Engineer: The target is a CinA family protein from Proteocatella, possibly a single domain of it: MENANIKIVEMLKKRGMTLAIAESLTGGLVSSAICGVPGASEVLLEGVVSYTDESKITRLGVRRETLEIHTSVSSQTAAEMAEGVRKNLGADIGISTTGVAGPGEADENGNPRGLVYVGLSSGNETSVSRHMFDGTRNAIREQAKDICLERLYEILYEKERKNND

The starting nanobody, numbered sequentially like the target, is: QVQLQESGGGLVQAGGSLRLSCAVSGSNFSTAILGWYRQAPGKQREFVASINSGGRTYYRDSVKGRFTISRDNAKNTVYLQMNSLKPEDTAVYYCNAMFQSRRNPNIEYSYWGQGTQVTVSS

Predicted structure:
């Protein structure tokens, strides 16, 4: 069982903060990791699997222009996914992931297999990290899930450190 | 912590002008990509204009020729000069600043201001 997911739920509960998750290539792995922790229902407002461009637009408010200019696998799309899922139900934190898991060496827009973006929206800040992973389709999806949890843990840890000053 | 503070919004008659300002603190302003977005009631936030660190500008088609984005690196401030205002320009206008991490170029950060209301009456 992932230790990061337990710590994330505990830190969110302690602060009375809520989380929303938007997933593409991970297909629910991030939401599932959070849901596996007792007490997750107090903090997780929703997990959205937005597997198509139209779903990203209609469910998360990703702009059609962003998808046309930058594709679904881009820092701009990841940022809008995180911001959009956060806004849907008024969560304190929104996290997103989008990327190319394979099996081909690239998607139809030329984005290479293993390219993954993770977006994170909290307060007035949105951050996006870019990653290149190796492995099979499901190995890439698992690595993307792991990095989402690590990024979320890092943000929560930084908030705790600053508040204790 | 990066903070953005918009000002200059208000009520103006159609055909009028306003100048929005956004003061940015807690960052290296000269390296940022700066932008203005707006959100009308019941609509999604939409891009209005941006200016990169080299001074190149980009505009939403519906504001080209009427709006001008500029930056003053000495004052850490980005501006939006809005001329020939129309009722459809009525919205809350948000400042955005985006930075690429120098220590890890794979990470980007962006920050939002609180917004300033612009209301254009017919």
């Amino acid at each position: 069982m992932e230790n990061a997911n337990i710590k994330i739920v505990e830190m969110l509960k302690k602060r009375g903060m809520t989380l929303a998750i938007a997933e593409s290539l991970t297909g629910g792995l991030v939401s599932s990791a959070i849901c596996g922790v007792p007490g997750a229902s107090e903090v997780l407002l929703e997990g959205v699997v937005s597997y198509t461009d139209e779903s990203k637009i209609t469910r998360l408010g990703v702009r059609r222009e962003t998808l046309e200019i930058h594709t679904s696998v881009s820092s701009q799309t990841a940022a809008e996914m995180a911001e959009g899922v956060r806004k849907n139900l008024g969560a304190d934190i929104g996290i997103s992931t989008t990327g190319v898991a394979g099996p081909g060496e690239a998607d139809e827009n030329g984005n290479p297999r293993g390219l993954v973006y993770v977006g994170l929206s909290s307060g007035n800040e949105t951050s996006v990290s870019r990653h290149m992973f190796d492995g099979t389709r499901n190995a890439i999806r698992e690595q993307a899930k792991d990095i989402c949890l690590e990024r979320l843990y890092e943000i929560l840890y930084e908030k705790e450190r600053k508040n204790n000053d | 912590q990066v903070q953005l503070q918009e000002s200059g919004g208000g009520l103006v008659q159609a055909g009028g002008s306003l100048r929005l300002s956004c003061a940015v603190s807690g960052s290296n302003f000269s390296t940022a990509i700066l932008g203005w977005y707006r959100q009308a009631p019941g609509k999604q936030r939409e891009f209005v204009a941006s200016i990169n660190s080299g001074g190149r500008t980009y505009y939403r088609d519906s504001v080209k020729g009427r709006f001008t984005i500029s930056r003053d690196n000495a004052k850490n401030t980005v501006y939006l000069q809005m001329n020939s205002l129309k009722p459809e320009d009525t919205a809350v206008y948000y400042c955005n600043a985006m930075f690429q991490s120098r220590r890890n170029p794979n990470i980007e950060y962006s920050y939002w201001g609180q917004g300033t209301q612009v209301t254009v009456s017919s």

Analyst: All structures and effects on binding here are computed estimates, with no experimental test behind them.

Engineer: What do E108I and S110R do in the binder's CDR3?

Analyst: The mutant ranks far worse than the starting baseline. Originally, both positions form backbone hydrogen bonds with a target strand, at Val128 and Thr126 respectively, and Glu108 also bonds to the target's Ser75. Isoleucine cannot make that side-chain bond, but the mutant has no reliable pose, so the cause is uncertain.

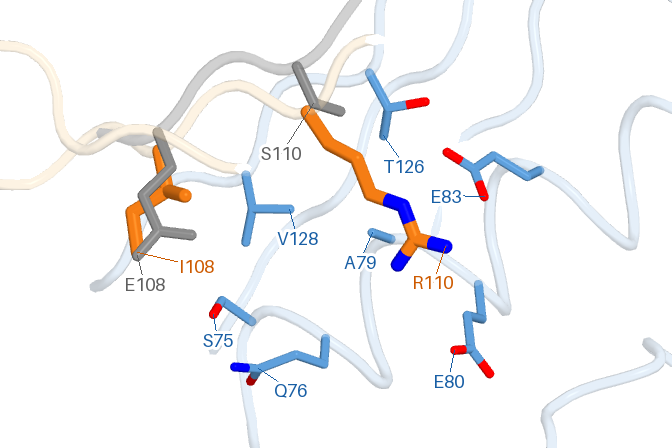
E108I and S110R near target Ser75, Thr126 and Val128, with old side chains gray, new ones orange and target residues blue. Throughout, dashed lines are the polar contacts of just the one model drawn; the text follows the consensus of the predictions, so the two can differ.

Engineer: How about N106M with E108R?

Analyst: They are predicted to weaken binding greatly. The binder's Asn106 normally rests against target Arg130 and pairs with its backbone. Reversing the charge at 108 may disturb the neighboring contacts, though the mutant's placement is too uncertain to tell.

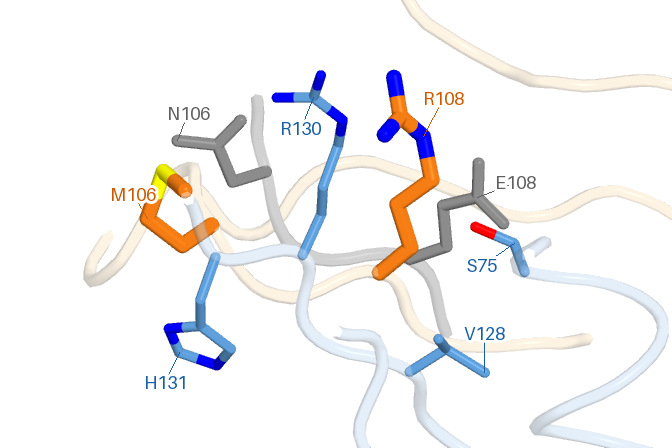
N106M and E108R near target Ser75, Val128 and Arg130.

Engineer: And Y109D alone?

Analyst: It comes out far behind in the prediction, without a dependable pose. The binder's Tyr109 lies across target Glu125 and Ser127. Aspartate probably loses that broad contact while bringing negative charge near the glutamate.

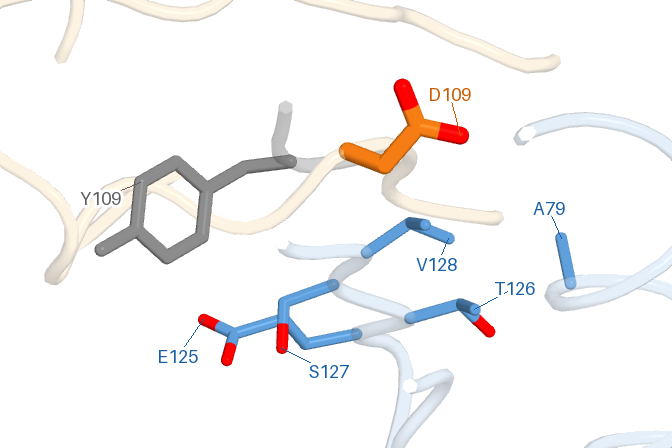
Y109D overlaid on the baseline pose, near target Glu125 and Ser127.

Engineer: What if both tyrosines become tryptophan, Y109W and Y111W?

Analyst: Expect a much weaker binder. In the baseline, Tyr111 sits against target Asn124 and Glu125 and hydrogen-bonds to the latter. Two larger rings may fit poorly, but no trustworthy pose emerges to show it.

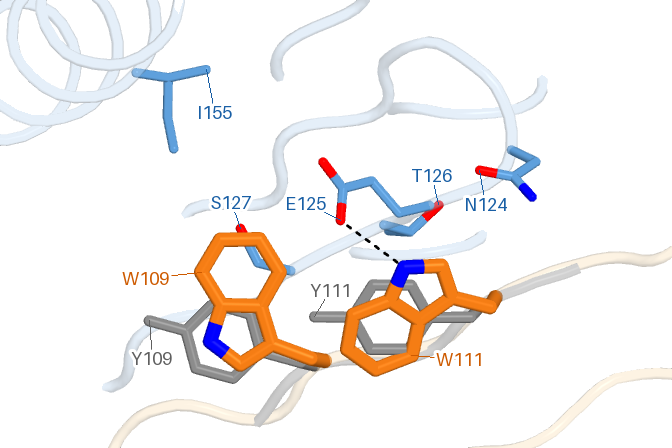
Y109W and Y111W near target Asn124, Glu125, Ser127 and Ile155.

Engineer: What about I107V, Y109N and S110H together?

Analyst: This mutant ranks worse. Val107 keeps isoleucine's contact with target Ser129, while His110 retains the backbone bond to target Thr126 and adds packing there. Asn109 trades the ring's packing for a hydrogen bond to target Ser127. That trade may outweigh the relief of binder Arg45 no longer sitting near the like-charged target Lys87.

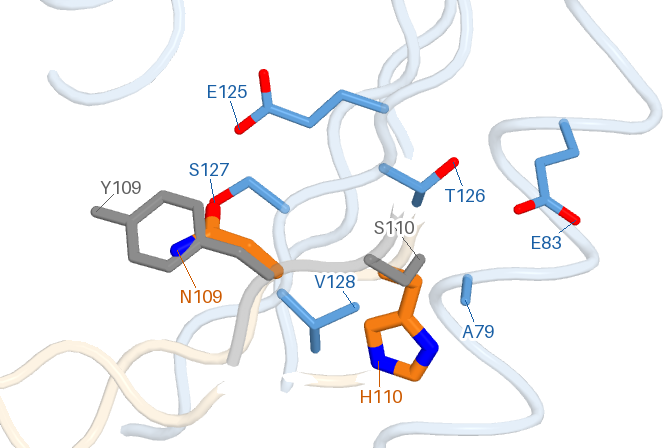
Y109N and S110H near target Glu125, Thr126 and Ser127.

Engineer: How does Y109W fare by itself?

Analyst: It is predicted to destabilize the complex. Tryptophan keeps tyrosine's contacts with target Glu125 and Ser127 and also reaches Ile155. The contacts don't explain the loss, but touching more of the target need not help.

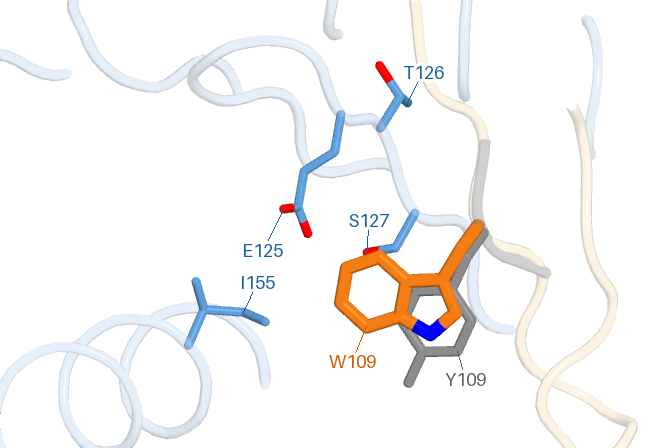
Y109W near target Glu125, Ser127 and Ile155.

Engineer: Suppose we combine I107L, S110N and Y111D.

Analyst: The prediction puts that far behind, with no credible pose. Replacing binder Tyr111 removes a ring and its hydroxyl, and could set an acid against target Glu125. The other two mutations also face the same strand and may contribute.

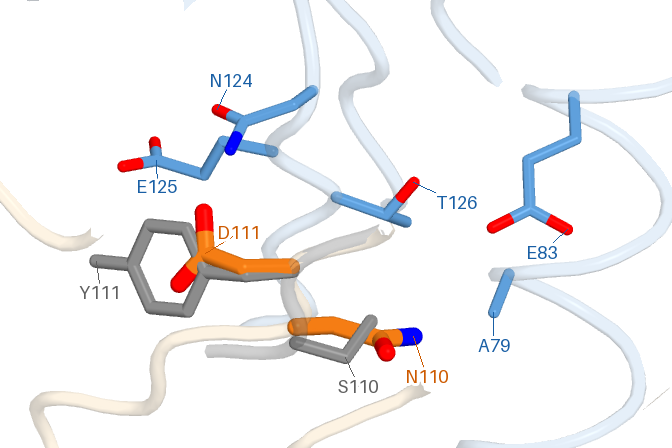
S110N and Y111D overlaid on the baseline pose, near target Asn124, Glu125 and Thr126.

Engineer: What does S110T do?

Analyst: It ranks better and becomes the baseline. The backbone bond to target Thr126 persists, with no new contact. Threonine's branched side chain favors an extended backbone, which may steady the pairing with the target strand.

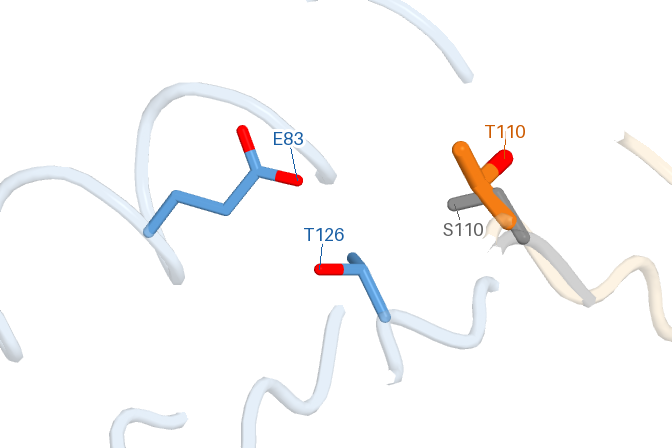
S110T near target Glu83 and Thr126.

Engineer: From there, what about T110F with R56S in CDR2?

Analyst: The pair is predicted to strengthen binding, and both carry forward. Phe110 keeps the backbone bond and adds contacts with target Ser75 and Ala79 on a helix and Val128 on the strand. Covering that partly hydrophobic patch is the likely benefit. Binder position 56 has no lasting target contact with either residue, though its contribution isn't separated out.

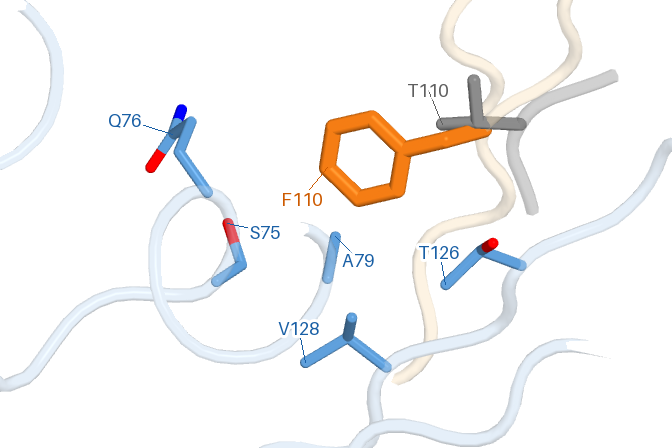
T110F near target Ser75, Ala79, Thr126 and Val128.

Engineer: And N28V, T31I and I33T in CDR1?

Analyst: This mutant comes out ahead in the prediction and is the new baseline. None of these positions consistently touches the target, before or after, but binder Phe110 now also packs against target Thr126. The effect may be indirect, and no single mutation can take the credit.

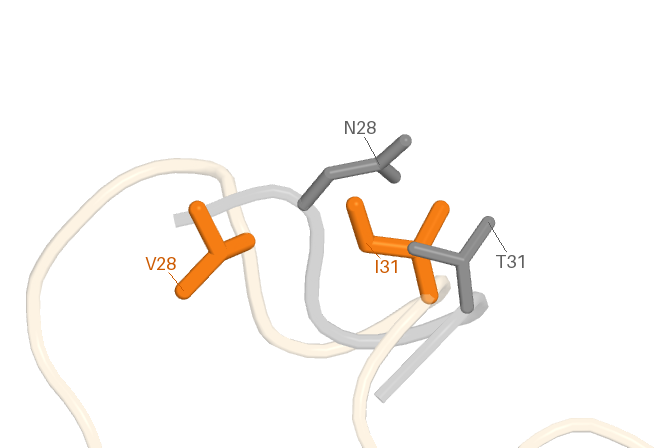
N28V and T31I, with no target residue close enough to draw.

Engineer: What happens with A32S and L34M in CDR1, plus M98E in CDR3?

Analyst: The ranking is about the same, so the baseline stays. Binder positions 32 and 34 make no regular target contact either way. Met98 only grazes target Gln76 and glutamate loses that touch, so little changes at the interface.

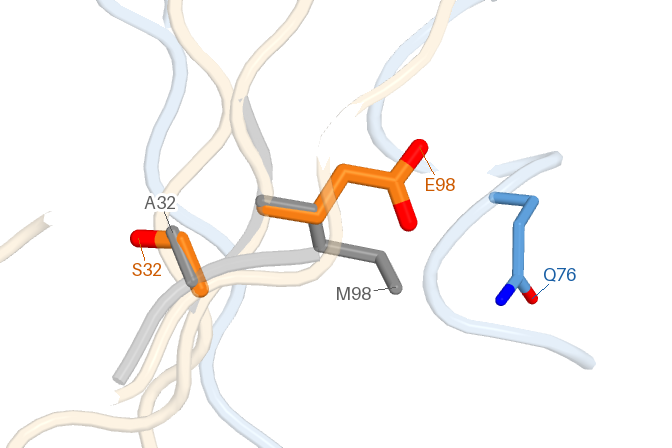
A32S and M98E, shown with target Gln76.

Engineer: And A32S on its own?

Analyst: It is expected to be a far weaker binder. Neither alanine nor serine engages the target, so the contacts offer no explanation. Since the previous mutant tolerates this serine, its effect appears to depend on the accompanying residues.

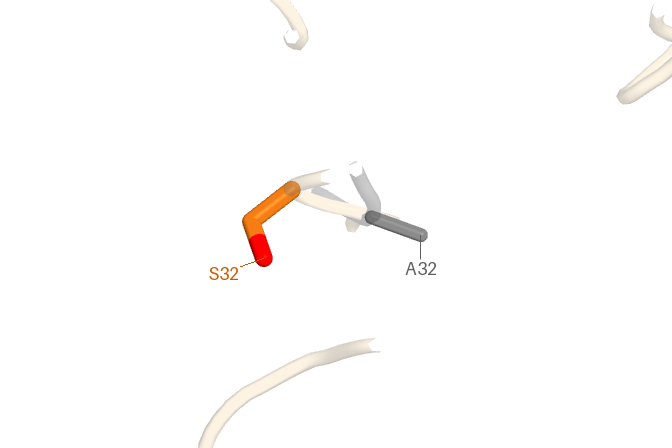
A32S, with no target residue close enough to draw.

Engineer: Back in CDR3, how do I107R, F110Y and Y111R do?

Analyst: They are predicted to destabilize the complex severely. Arg107 leaves target Ser129 and forms a salt bridge with Glu154, but presses against the positively charged Arg151. Tyr110 keeps most of the ring's packing and hydrogen-bonds to target Ser75. Arg111 makes a salt bridge with target Glu125 but loses touch with Asn124, as does binder Val2. Repulsion and lost contacts plausibly outweigh the new bonds.

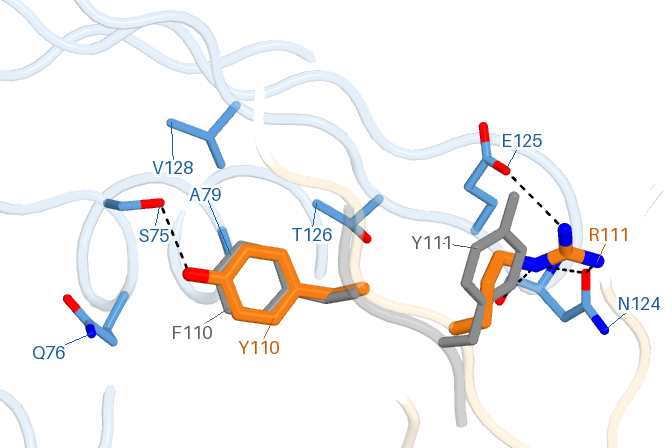
F110Y and Y111R near target Ser75, Ala79, Asn124 and Glu125.

Engineer: What about L34M with S53A in CDR2?

Analyst: Predicted binding is essentially unchanged, and neither is kept. Both are modest substitutions at binder positions that stay out of sustained contact with the target.

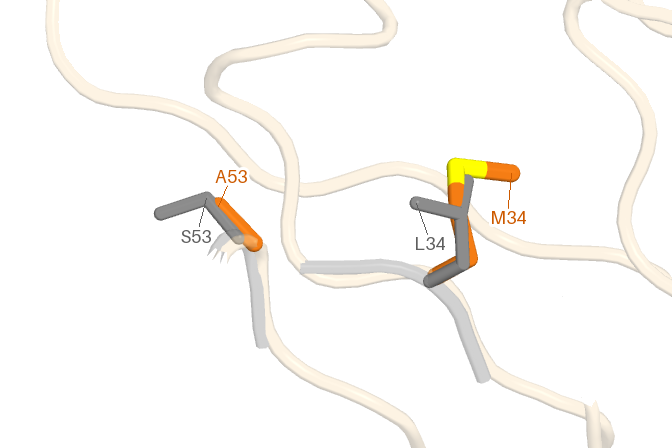
L34M and S53A, with no target residue close enough to draw.

Engineer: How does Y111R do alone?

Analyst: It ranks worse. Arginine again bridges to target Glu125, but tyrosine's packing on Asn124 disappears. So do binder Val2's backbone hydrogen bond to that asparagine and a salt bridge from binder Arg60 to target Glu65. The ring may help seat the whole nanobody in a way that a matching charge cannot.

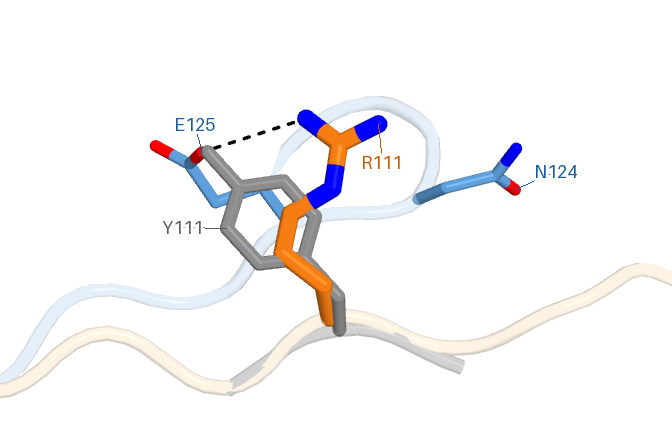
Y111R near target Asn124 and Glu125.

Engineer: And I107L, E108H and F110H together?

Analyst: They are predicted to weaken binding. Leu107 still contacts target Ser129, and both histidines keep their backbone bonds. However, His108 lacks the bond to target Ser75, and His110 packs only against Ala79. Binder Arg60's salt bridge also goes. Backbone pairing alone apparently cannot make up for these side-chain losses.

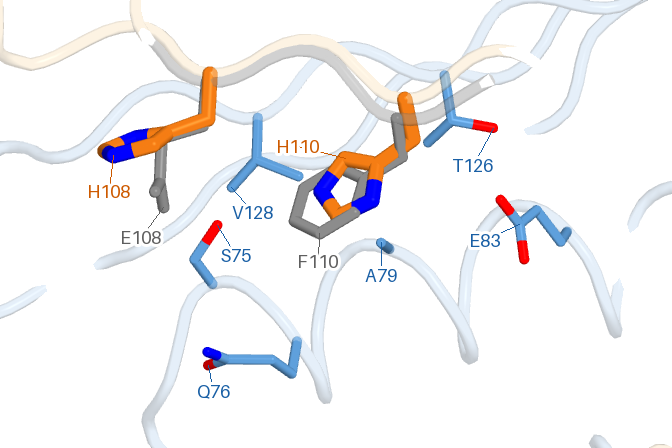
E108H and F110H near target Ser75, Ala79, Thr126 and Val128.

Engineer: Which design is best overall?

Analyst: The one carrying N28V, T31I, I33T, R56S and S110F. It ranks far better than the start and has a confidently predicted interface: QVQLQESGGGLVQAGGSLRLSCAVSGSVFSIATLGWYRQAPGKQREFVASINSGGSTYYRDSVKGRFTISRDNAKNTVYLQMNSLKPEDTAVYYCNAMFQSRRNPNIEYFYWGQGTQVTVSS

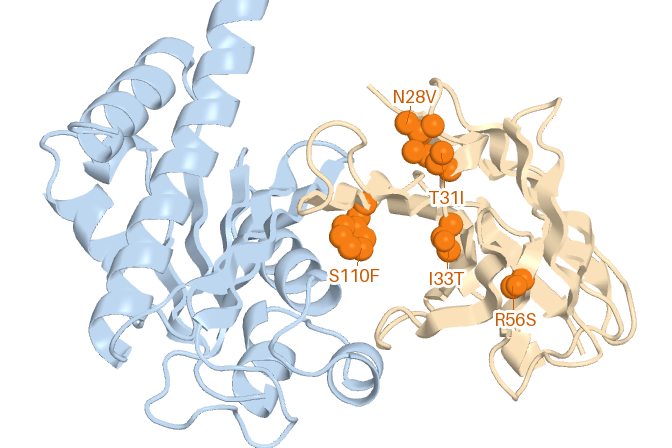
The final complex, with the target pale blue, the binder pale orange and side chains that differ from the start as orange spheres.

Engineer: So what does this target want from a binder?

Analyst: The predictions favor an extended stretch paired with the target from Asn124 to Arg130, through backbone bonds at binder positions 106, 108, 110 and 112. Along it, they favor an aliphatic residue at 107, glutamate at 108 to reach target Ser75, and tyrosines at 109 and 111. At 110, threonine improves on serine, and the best design uses phenylalanine to span the strand and nearby helix.

The framework supplies further contacts, though these are never mutated: binder Trp112 bonds to target Glu83, Val2 to Asn124 and Arg60 to Glu65, while Tyr37 and Gln44 rest against target Arg63.

The predictions argue against aspartate or tryptophan at 109, arginine at 111 and A32S alone. With less certainty, because they occur only in combinations, they also disfavor replacing Glu108, putting a positive charge near target Arg151, and swapping Phe110 for a more polar residue.